The target is SarZ, a helix-turn-helix transcriptional regulator from Bacillota, and the binder is a nanobody directed at a largely helical site on it.

Target sequence: MEKHSIGRYIASIYRYQSILINKQFEQYGIGCGQHTILINIALNPGINQKDLSERVKIDRANTHRAIKKLEALGYIHTDRDEDDKQIIRSCLTEKGEKLMPSIKSGLHDITEIMIKNFEDPEREEITNLLQKIEENVQKYVKSLRDDS

Starting nanobody: QVQLVESGGGLVQAGGSLRLSCAASGRTRSIEAMGWFRQAPGKEREIVGAIDLGYDIPYYADSVRGRVTISRDYAQNTVYLQMNSLKPEDTAVYYCAAQAYSETLRVYVESEYDYWGQGTQVTVSS

The predicted pose of the binder on its target:
Amino acid sequence: MEKHSIGRYIASIYRYQSILINKQFEQYGIGCGQHTILINIALNPGINQKDLSERVKIDRANTHRAIKKLEALGYIHTDRDEDDKQIIRSCLTEKGEKLMPSIKSGLHDITEIMIKNFEDPEREEITNLLQKIEENVQKYVKSLRDDS
Amino acid sequence: QVQLVESGGGLVQAGGSLRLSCAASGRTRSIEAMGWFRQAPGKEREIVGAIDLGYDIPYYADSVRGRVTISRDYAQNTVYLQMNSLKPEDTAVYYCAAQAYSETLRVYVESEYDYWGQGTQVTVSS
């Protein structure tokens, strides 16, 4: 019998969501490792790689590889910072800008798959509960780093 | 069809903190992003920060980086702007704004905001 651990459900849901994301966006040459990075660049033009890595919670090596893949696909361009040549800043290209509606629509469809059986009050409630879980974990993890 | 009401402005000493609130009412389900803008006397209105409501991903202007945090209360349809370490240069009228449903993620572009609040004055004394 399940021991009422939410951790197992979160891990399982993440795995299945990743499969759906990979399938949804394979026609664009991207998957779950790239879509989050692309969205964060879209929302923060000129974001440097360090800040991007911290925001998406992916180590800098994997972040760099995702950036290079997105650049090779033509969705982003990168430039070295004029003041510090070690800093690389990322922006969407026109091709990347035109992809964003498809990314947004695809993620909406995946969400609908996950919550299609929910009534409207349940949809609002689950969002609030997930946000509370995220806030609790983020605060605790941050406190561990500040104490070390 | 969407009404935005700011609150929380006022007079504060330099180094202090304020939290601004923006309550949205009306057809709020059509709103996909909310932003905070400010206009100091004699200057153009500028973005302070914004948040995409679908992904909960914030954007902050460089002028306020590290000093502001945007958060939201889903149950109350309210977005907050927490401002810390306030400076006299932060004195301005602060406006809440919202983007209606669109396919774009350009939360930093003022011209893409469809609804605007009336503004709340923040005055930072030295």
């Amino acid at each position: 019998m399940e021991k009422h651990s939410i951790g197992r459900y979160i891990a399982s849901i993440y795995r299945y969501q990743s499969i759906l994301i990979n399938k949804q966006f394979e026609q664009y040459g991207i998957g779950c490792g790239q879509h989050t990075i692309l969205i964060n660049i879209a929302l923060n033009p000129g974001i440097n790689q360090k800040d991007l890595s911290e925001r998406v919670k992916i180590d800098r090596a994997n972040t760099h590889r995702a950036i290079k893949k997105l650049e090779a696909l033509g969705y982003i361009h990168t430039d070295r910072d004029e003041d510090d040549k070690q800093i690389i800043r990322s922006c969407l290209t026109e091709k990347g800008e035109k992809l964003m509606p498809s990314i947004k629509s695809g993620l909406h469809d995946i969400t609908e798959i996950m919550i299609k059986n929910f009534e409207d009050p349940e949809r609002e409630e689950i969002t609030n509960l997930l946000q509370k879980i995220e806030e609790n974990v983020q605060k605790y993890v941050k406190s561990l780093r500040d104490d070390s | 069809q969407v009404q935005l009401v700011e609150s929380g402005g006022g007079l504060v000493q330099a180094g202090g903190s304020l939290r601004l609130s923006c309550a949205a009412s009306g057809r709020t389900r059509s709103i996909e992003a909310m932003g905070w803008f400010r206009q100091a006397p004699g200057k153009e209105r500028e973005i302070v920060g914004a948040i995409d409501l679908g992904y909960d991903i914030p954007y902050y202007a460089d002028s306020v980086r590290g000093r502001v945090t945007i958060s939201r209360d889903y149950a109350q349809n309210t977005v907050y702007l927490q401002m810390n370490s306030l400076k006299p240069e932060d004195t301005a009228v602060y406006y809440c704004a919202a983007q209606a449903y669109s396919e774009t993620l350009r939360v930093y572009v003022e011209s893409e905001y469809d609804y605007w609040g009336q503004g709340t004055q923040v005055t930072v004394s030295s």

The site includes the nonpolar target residues Ile39, Leu43, Met100, Pro101 and Leu107, the basic Arg55 and Lys104, and a loop bearing Asn44 and Pro45. Numbering is sequential along each chain, and all mutations are in the nanobody. Every structure and binding outcome described here is computed, not measured. Each step starts from the best design so far, called the parent.

## Step 1: Asp52Thr, Pro58Arg, Glu103Leu, Arg106Ile

In CDR2, Asp52 rests against target Leu43, and Pro58 makes backbone hydrogen bonds with target Asn44 and Arg55. In CDR3, Glu103 grazes target Met100, Pro101 and Lys104, while Arg106 grazes target Glu97. Together the mutations are predicted to impair binding. No reliable pose emerges, so the cause cannot be assigned.

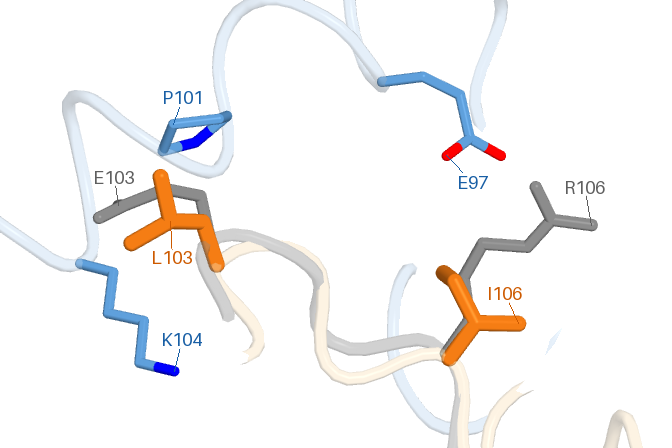
Glu103Leu and Arg106Ile are overlaid on the parent's pose, with old side chains gray, new ones orange, and target Glu97, Pro101 and Lys104 blue. These views use one predicted model apiece and draw its polar contacts as dashes; some don't hold up in repeat predictions, and the text doesn't count them.

## Step 2: Val107Met

Val107 of CDR3 lies against target Leu43. Methionine is predicted to be advantageous and is carried forward. It keeps that contact, and its longer, flexible side chain may fit the leucine better, although nanobody Pro58 loses its hydrogen bond to target Arg55.

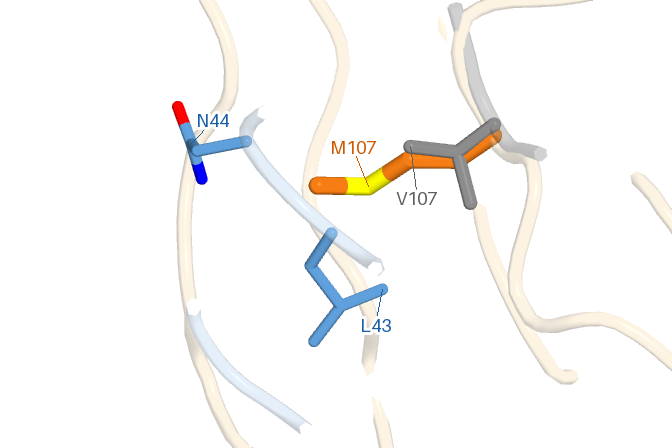
Val107Met is shown with target Leu43 and Asn44.

## Step 3: Asp52Glu

Nanobody Asp52 also touches target Leu43. With glutamate, predicted affinity decreases. Glu52 retains the contact and Pro58 regains its bond to target Arg55, but nanobody Tyr55 leaves the leucine, suggesting that the longer acid disturbs nearby packing in this parent.

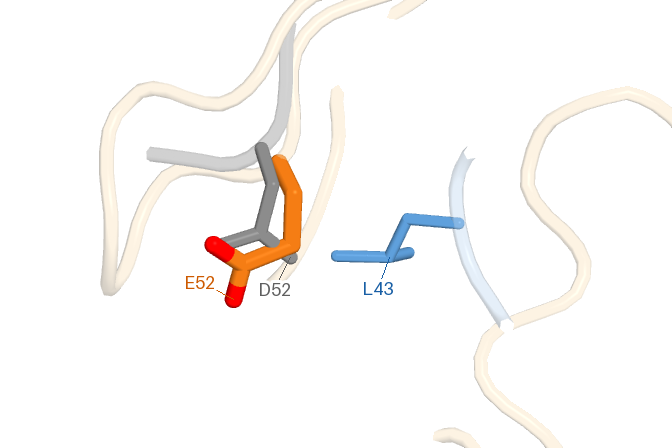
Asp52Glu is shown beside target Leu43.

## Step 4: Pro58Glu

Pro58 of CDR2 forms a backbone hydrogen bond with target Asn44 and leans on target Arg55. The mutant is expected to be a weaker binder. It cannot be placed with confidence; proline's backbone restraint may matter more than a possible charge pair with the arginine.

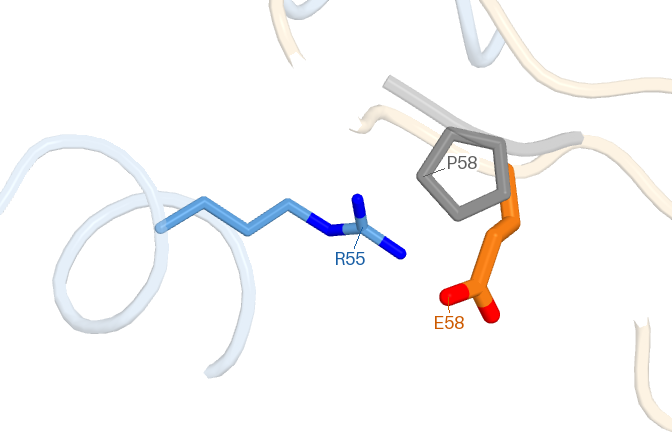
Pro58Glu is drawn with target Arg55.

## Step 5: Arg106Asp

Arg106 of CDR3 has no persistent target contact. Reversing its charge is predicted to be severely damaging. The resulting pose is uncertain, and the contacts do not explain the loss.

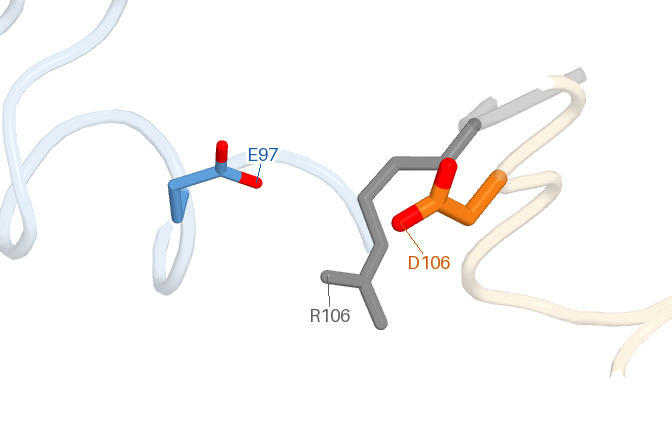
Arg106Asp is overlaid on the parent's pose near target Glu97.

## Step 6: Leu105Trp

Leu105 of CDR3 contacts target Leu43 and Lys104. Predicted affinity increases greatly with tryptophan, and this design becomes the parent. Trp105 additionally reaches target Ile39, Met100 and Ile103, while nanobody Thr104 settles against target Met100 and Pro101. The broad indole probably covers a hydrophobic patch that leucine only partly occupies.

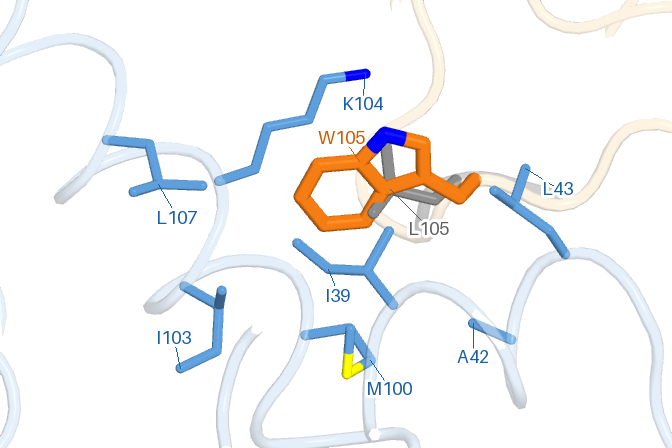
Leu105Trp is shown among target Ile39, Ala42, Leu43, Met100, Ile103, Lys104 and Leu107.

## Step 7: Arg29Ser, Pro58Glu, Thr104Gly, Trp105Phe

Arg29 of CDR1 forms a salt bridge with target Glu124, Pro58 bonds to target Asn44, and Thr104 and Trp105 make the contacts just described. The combination is predicted to destabilize the complex markedly. The salt bridge and hydrogen bond disappear, Gly104 only skims the surface, and Phe105 misses target Ile103. Any of these losses could contribute.

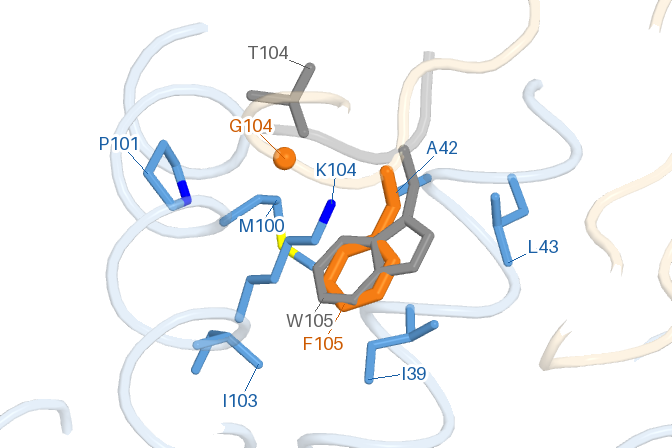
Trp105Phe and Thr104Gly appear with target Ile39, Ala42, Leu43, Met100, Pro101, Ile103 and Lys104.

## Step 8: Tyr55Phe, Pro58Glu, Thr104Gly, Trp105Phe

Tyr55 of CDR2 sits against target Ile39 and Leu43; the other three positions start as in step 7. This set is predicted to impair binding. Phe55 preserves the packing and Glu58 the backbone bond, but Gly104 and Phe105 again make less contact, which suggests a cost to shrinking these CDR3 side chains.

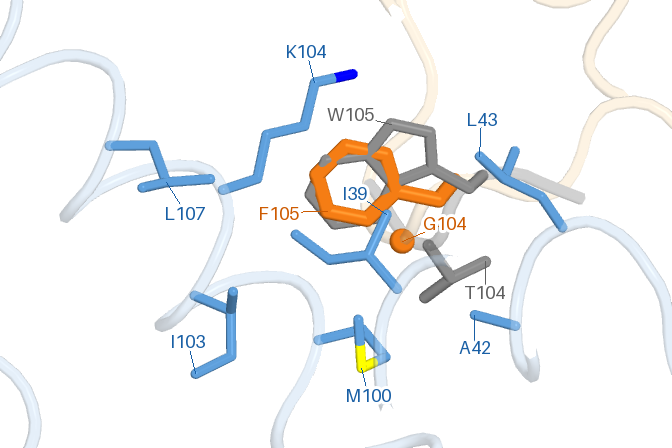
Trp105Phe and Thr104Gly appear with target Ile39, Ala42, Leu43, Met100, Ile103, Lys104 and Leu107.

## Step 9: Glu32Asp, Asp52Glu, Ser102Asn, Glu103Pro

Nanobody Glu32 and Ser102 hold target Lys104 through a salt bridge and a backbone hydrogen bond, respectively. Asp52 touches target Leu43, and Glu103 touches target Pro101. The mutations are predicted to improve binding, and all four are retained. Each position keeps its contact, while nanobody Trp105 gains packing against target Leu107 and a hydrogen bond to the backbone of target Met100. Nanobody Arg29, Tyr55 and Thr104 lose some packing. A stiffer CDR3 may seat the indole better, but no single mutation can be credited from this step, and Asp52Glu alone is unfavorable in step 3.

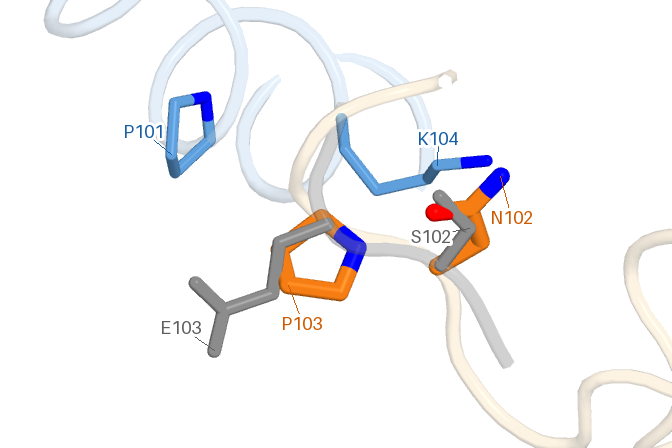
Glu103Pro and Ser102Asn are shown with target Pro101 and Lys104.

## Step 10: Tyr59Ala

Tyr59 of CDR2 only brushes target Leu43 and Asn44. The alanine variant is expected to be a much weaker binder. Its own contacts remain marginal, but its neighbors shift. Glu52 exchanges target Leu43 for a salt bridge with target Lys104, Tyr55 leaves target Ile39, and Pro58 loses its bond to target Asn44. Nanobody Asp56 gains a hydrogen bond to target Gln131, while nanobody Arg65 approaches the like-charged target Arg55. The tyrosine may therefore support the placement of CDR2.

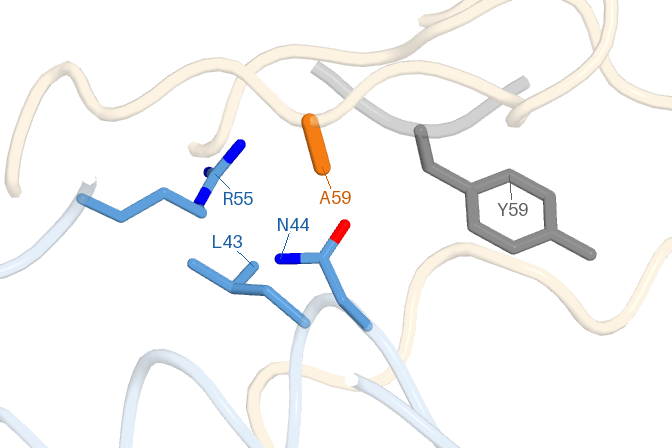
Tyr59Ala is drawn with target Leu43, Asn44 and Arg55.

## Step 11: Pro58Gly, Tyr59Thr, Tyr101Phe, Met107His

Pro58 bonds to target Asn44, which Tyr59 grazes. In CDR3, Tyr101 contacts target Lys104 and His108, and Met107 contacts target Leu43. Predicted affinity decreases sharply. Gly58 bonds to target Arg55 instead, Phe101 loses target His108, and Trp105 loses target Leu107. Thr59 and His107 both meet target Leu43, and Glu52 pairs with target Lys104. A loosened CDR2 is one possible cause.

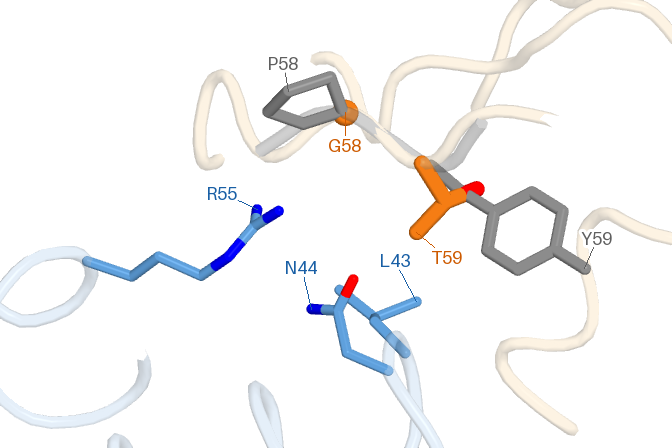
Pro58Gly and Tyr59Thr are shown with target Leu43, Asn44 and Arg55.

## Step 12: Arg29Ser, Pro58Glu, Pro103Lys, Trp105Phe

Arg29 now lies near the like-charged target Arg123. Pro58 bonds to target Asn44, Pro103 rests on target Pro101, and Trp105 covers the hydrophobic patch. These mutations are predicted to be highly damaging. Lys103 retains its contact, but Ser29 and Glu58 hardly engage the target, and Phe105 lacks both the bond to target Met100 and the reach to target Leu107. These losses probably outweigh any relief of charge repulsion.

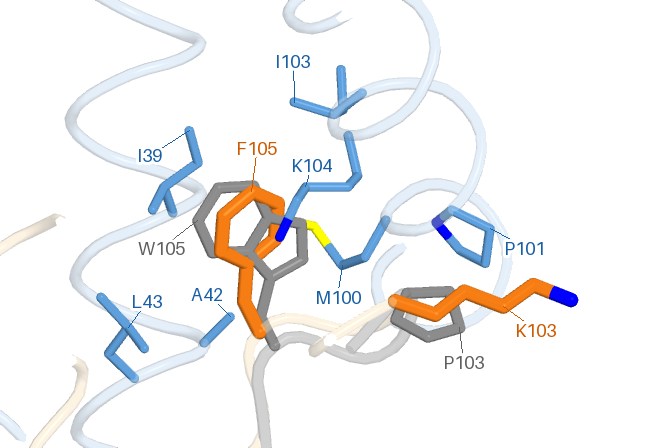
Trp105Phe and Pro103Lys appear with target Ile39, Ala42, Leu43, Met100, Pro101, Ile103 and Lys104.

## Step 13: Trp105Phe

Nanobody Trp105 contacts target Ile39, Leu43, Met100, Lys104 and Leu107 and donates a hydrogen bond to the methionine's backbone. Phenylalanine alone is predicted to destabilize the complex. Its smaller ring keeps most of the packing but misses target Leu107 and has no NH to donate, so both size and hydrogen bonding likely favor tryptophan.

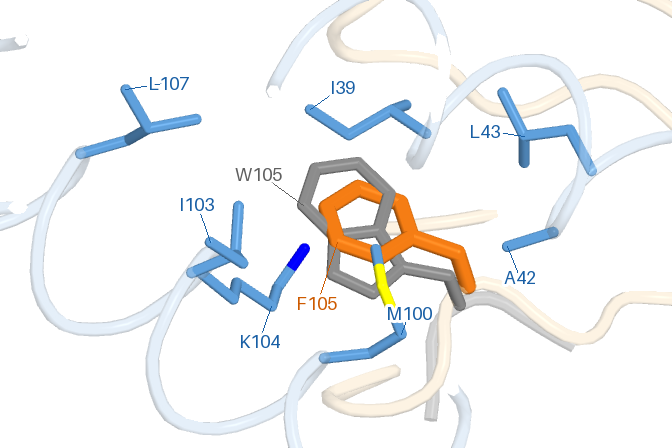
Trp105Phe is shown among target Ile39, Ala42, Leu43, Met100, Ile103, Lys104 and Leu107.

## Step 14: Asp32Gln

Asp32 of CDR1 forms a salt bridge with target Lys104. With glutamine, the design is expected to be a weaker binder. The neutral amide scarcely meets the lysine, nanobody Tyr101 also loses it, and Trp105 loses its hydrogen bond. New packing by nanobody Tyr59 and Thr104 apparently cannot compensate.

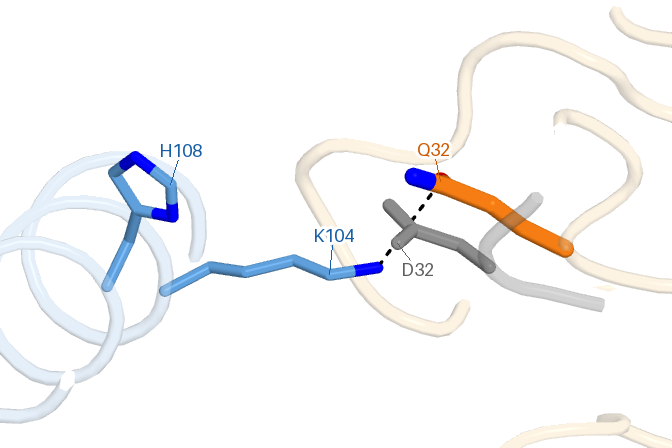
Asp32Gln is drawn with target Lys104 and His108.

## Step 15: Asn102Ser

Asn102 of CDR3 makes a backbone hydrogen bond with target Lys104. Reversion to serine is predicted to impair binding substantially. That bond survives, but Trp105 loses its bond to target Met100 and framework Tyr74 leaves target Gln131, despite added packing by nanobody Thr104 and Trp105. Asparagine may act indirectly by shaping the loop.

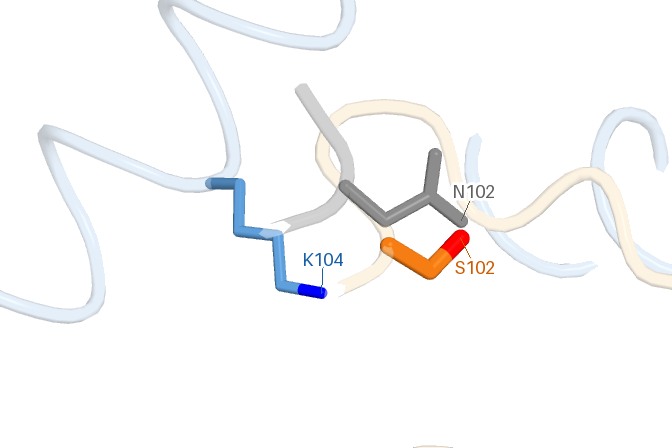
Asn102Ser is shown beside target Lys104.

## Step 16: Asn102Asp

The same asparagine, bonded to target Lys104, becomes an acid of similar shape. Predicted affinity decreases. The contacts are unchanged and offer no explanation, but a negative charge near a lysine is evidently not always a gain.

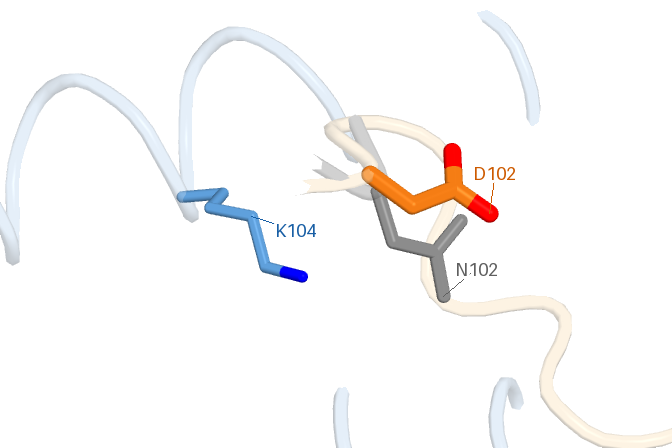
Asn102Asp is shown beside target Lys104.

## Step 17: Asp32Tyr

Nanobody Asp32, the charge partner of target Lys104, becomes aromatic. The mutation is predicted to destabilize the complex strongly. Tyr32 lies against the lysine without a salt bridge, nanobody Tyr101 loses that lysine, and Trp105 loses target Leu107. Added bulk probably compounds the loss of charge seen with glutamine.

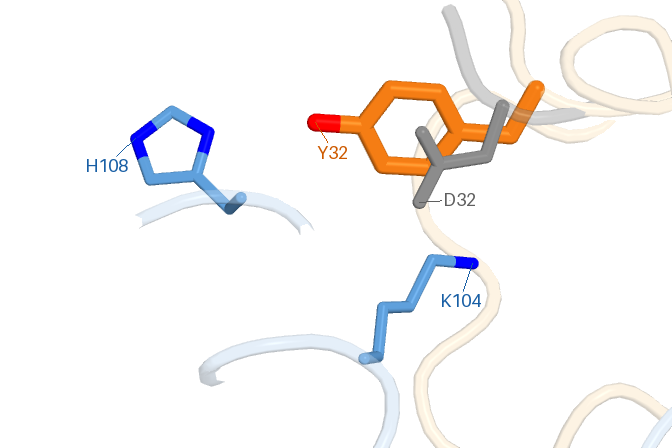
Asp32Tyr is drawn with target Lys104 and His108.

## Step 18: Tyr108Met

Tyr108 of CDR3 rests on target Pro45. Methionine is predicted to be damaging. The contact persists, so the reason is unclear, although a flat aromatic ring may suit proline better than a flexible chain does.

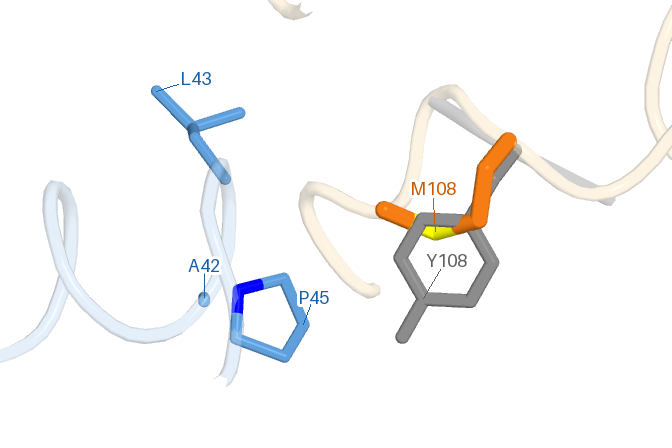
Tyr108Met is shown with target Ala42, Leu43 and Pro45.

## Final design and target preferences

The best design is that of step 9, carrying Glu32Asp, Asp52Glu, Ser102Asn, Glu103Pro, Leu105Trp and Val107Met. It is expected to be a much stronger binder than the starting nanobody, and its interface is modelled with confidence.

Final nanobody: QVQLVESGGGLVQAGGSLRLSCAASGRTRSIDAMGWFRQAPGKEREIVGAIELGYDIPYYADSVRGRVTISRDYAQNTVYLQMNSLKPEDTAVYYCAAQAYNPTWRMYVESEYDYWGQGTQVTVSS

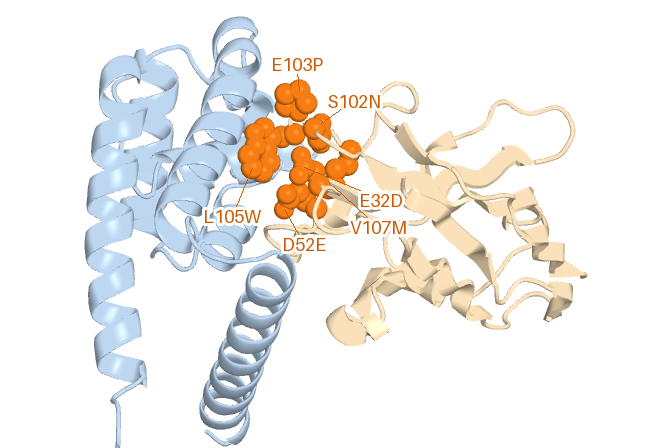
The final complex is shown with the target pale blue, the nanobody pale orange, and side chains that differ from the start as orange spheres.

The predictions favor a binder that covers the target's hydrophobic patch around Ile39, Leu43, Met100 and Leu107 while engaging target Lys104. Tryptophan at nanobody position 105 supplies both a broad surface and a hydrogen bond donor, and methionine is preferred to valine at position 107. Around the lysine, the favored nanobody residues are an acid at 32 and asparagine at 102, with Tyr101 alongside. At the target's Asn44–Pro45 loop, the predictions favor keeping nanobody Pro58, Tyr59 and Tyr108. They argue against a smaller side chain at 105, a neutral one at 32, serine or aspartate at 102, and an acid at 58 or 106. They also caution against treating residues with little direct contact, such as nanobody Tyr59 and Arg106, as free to change.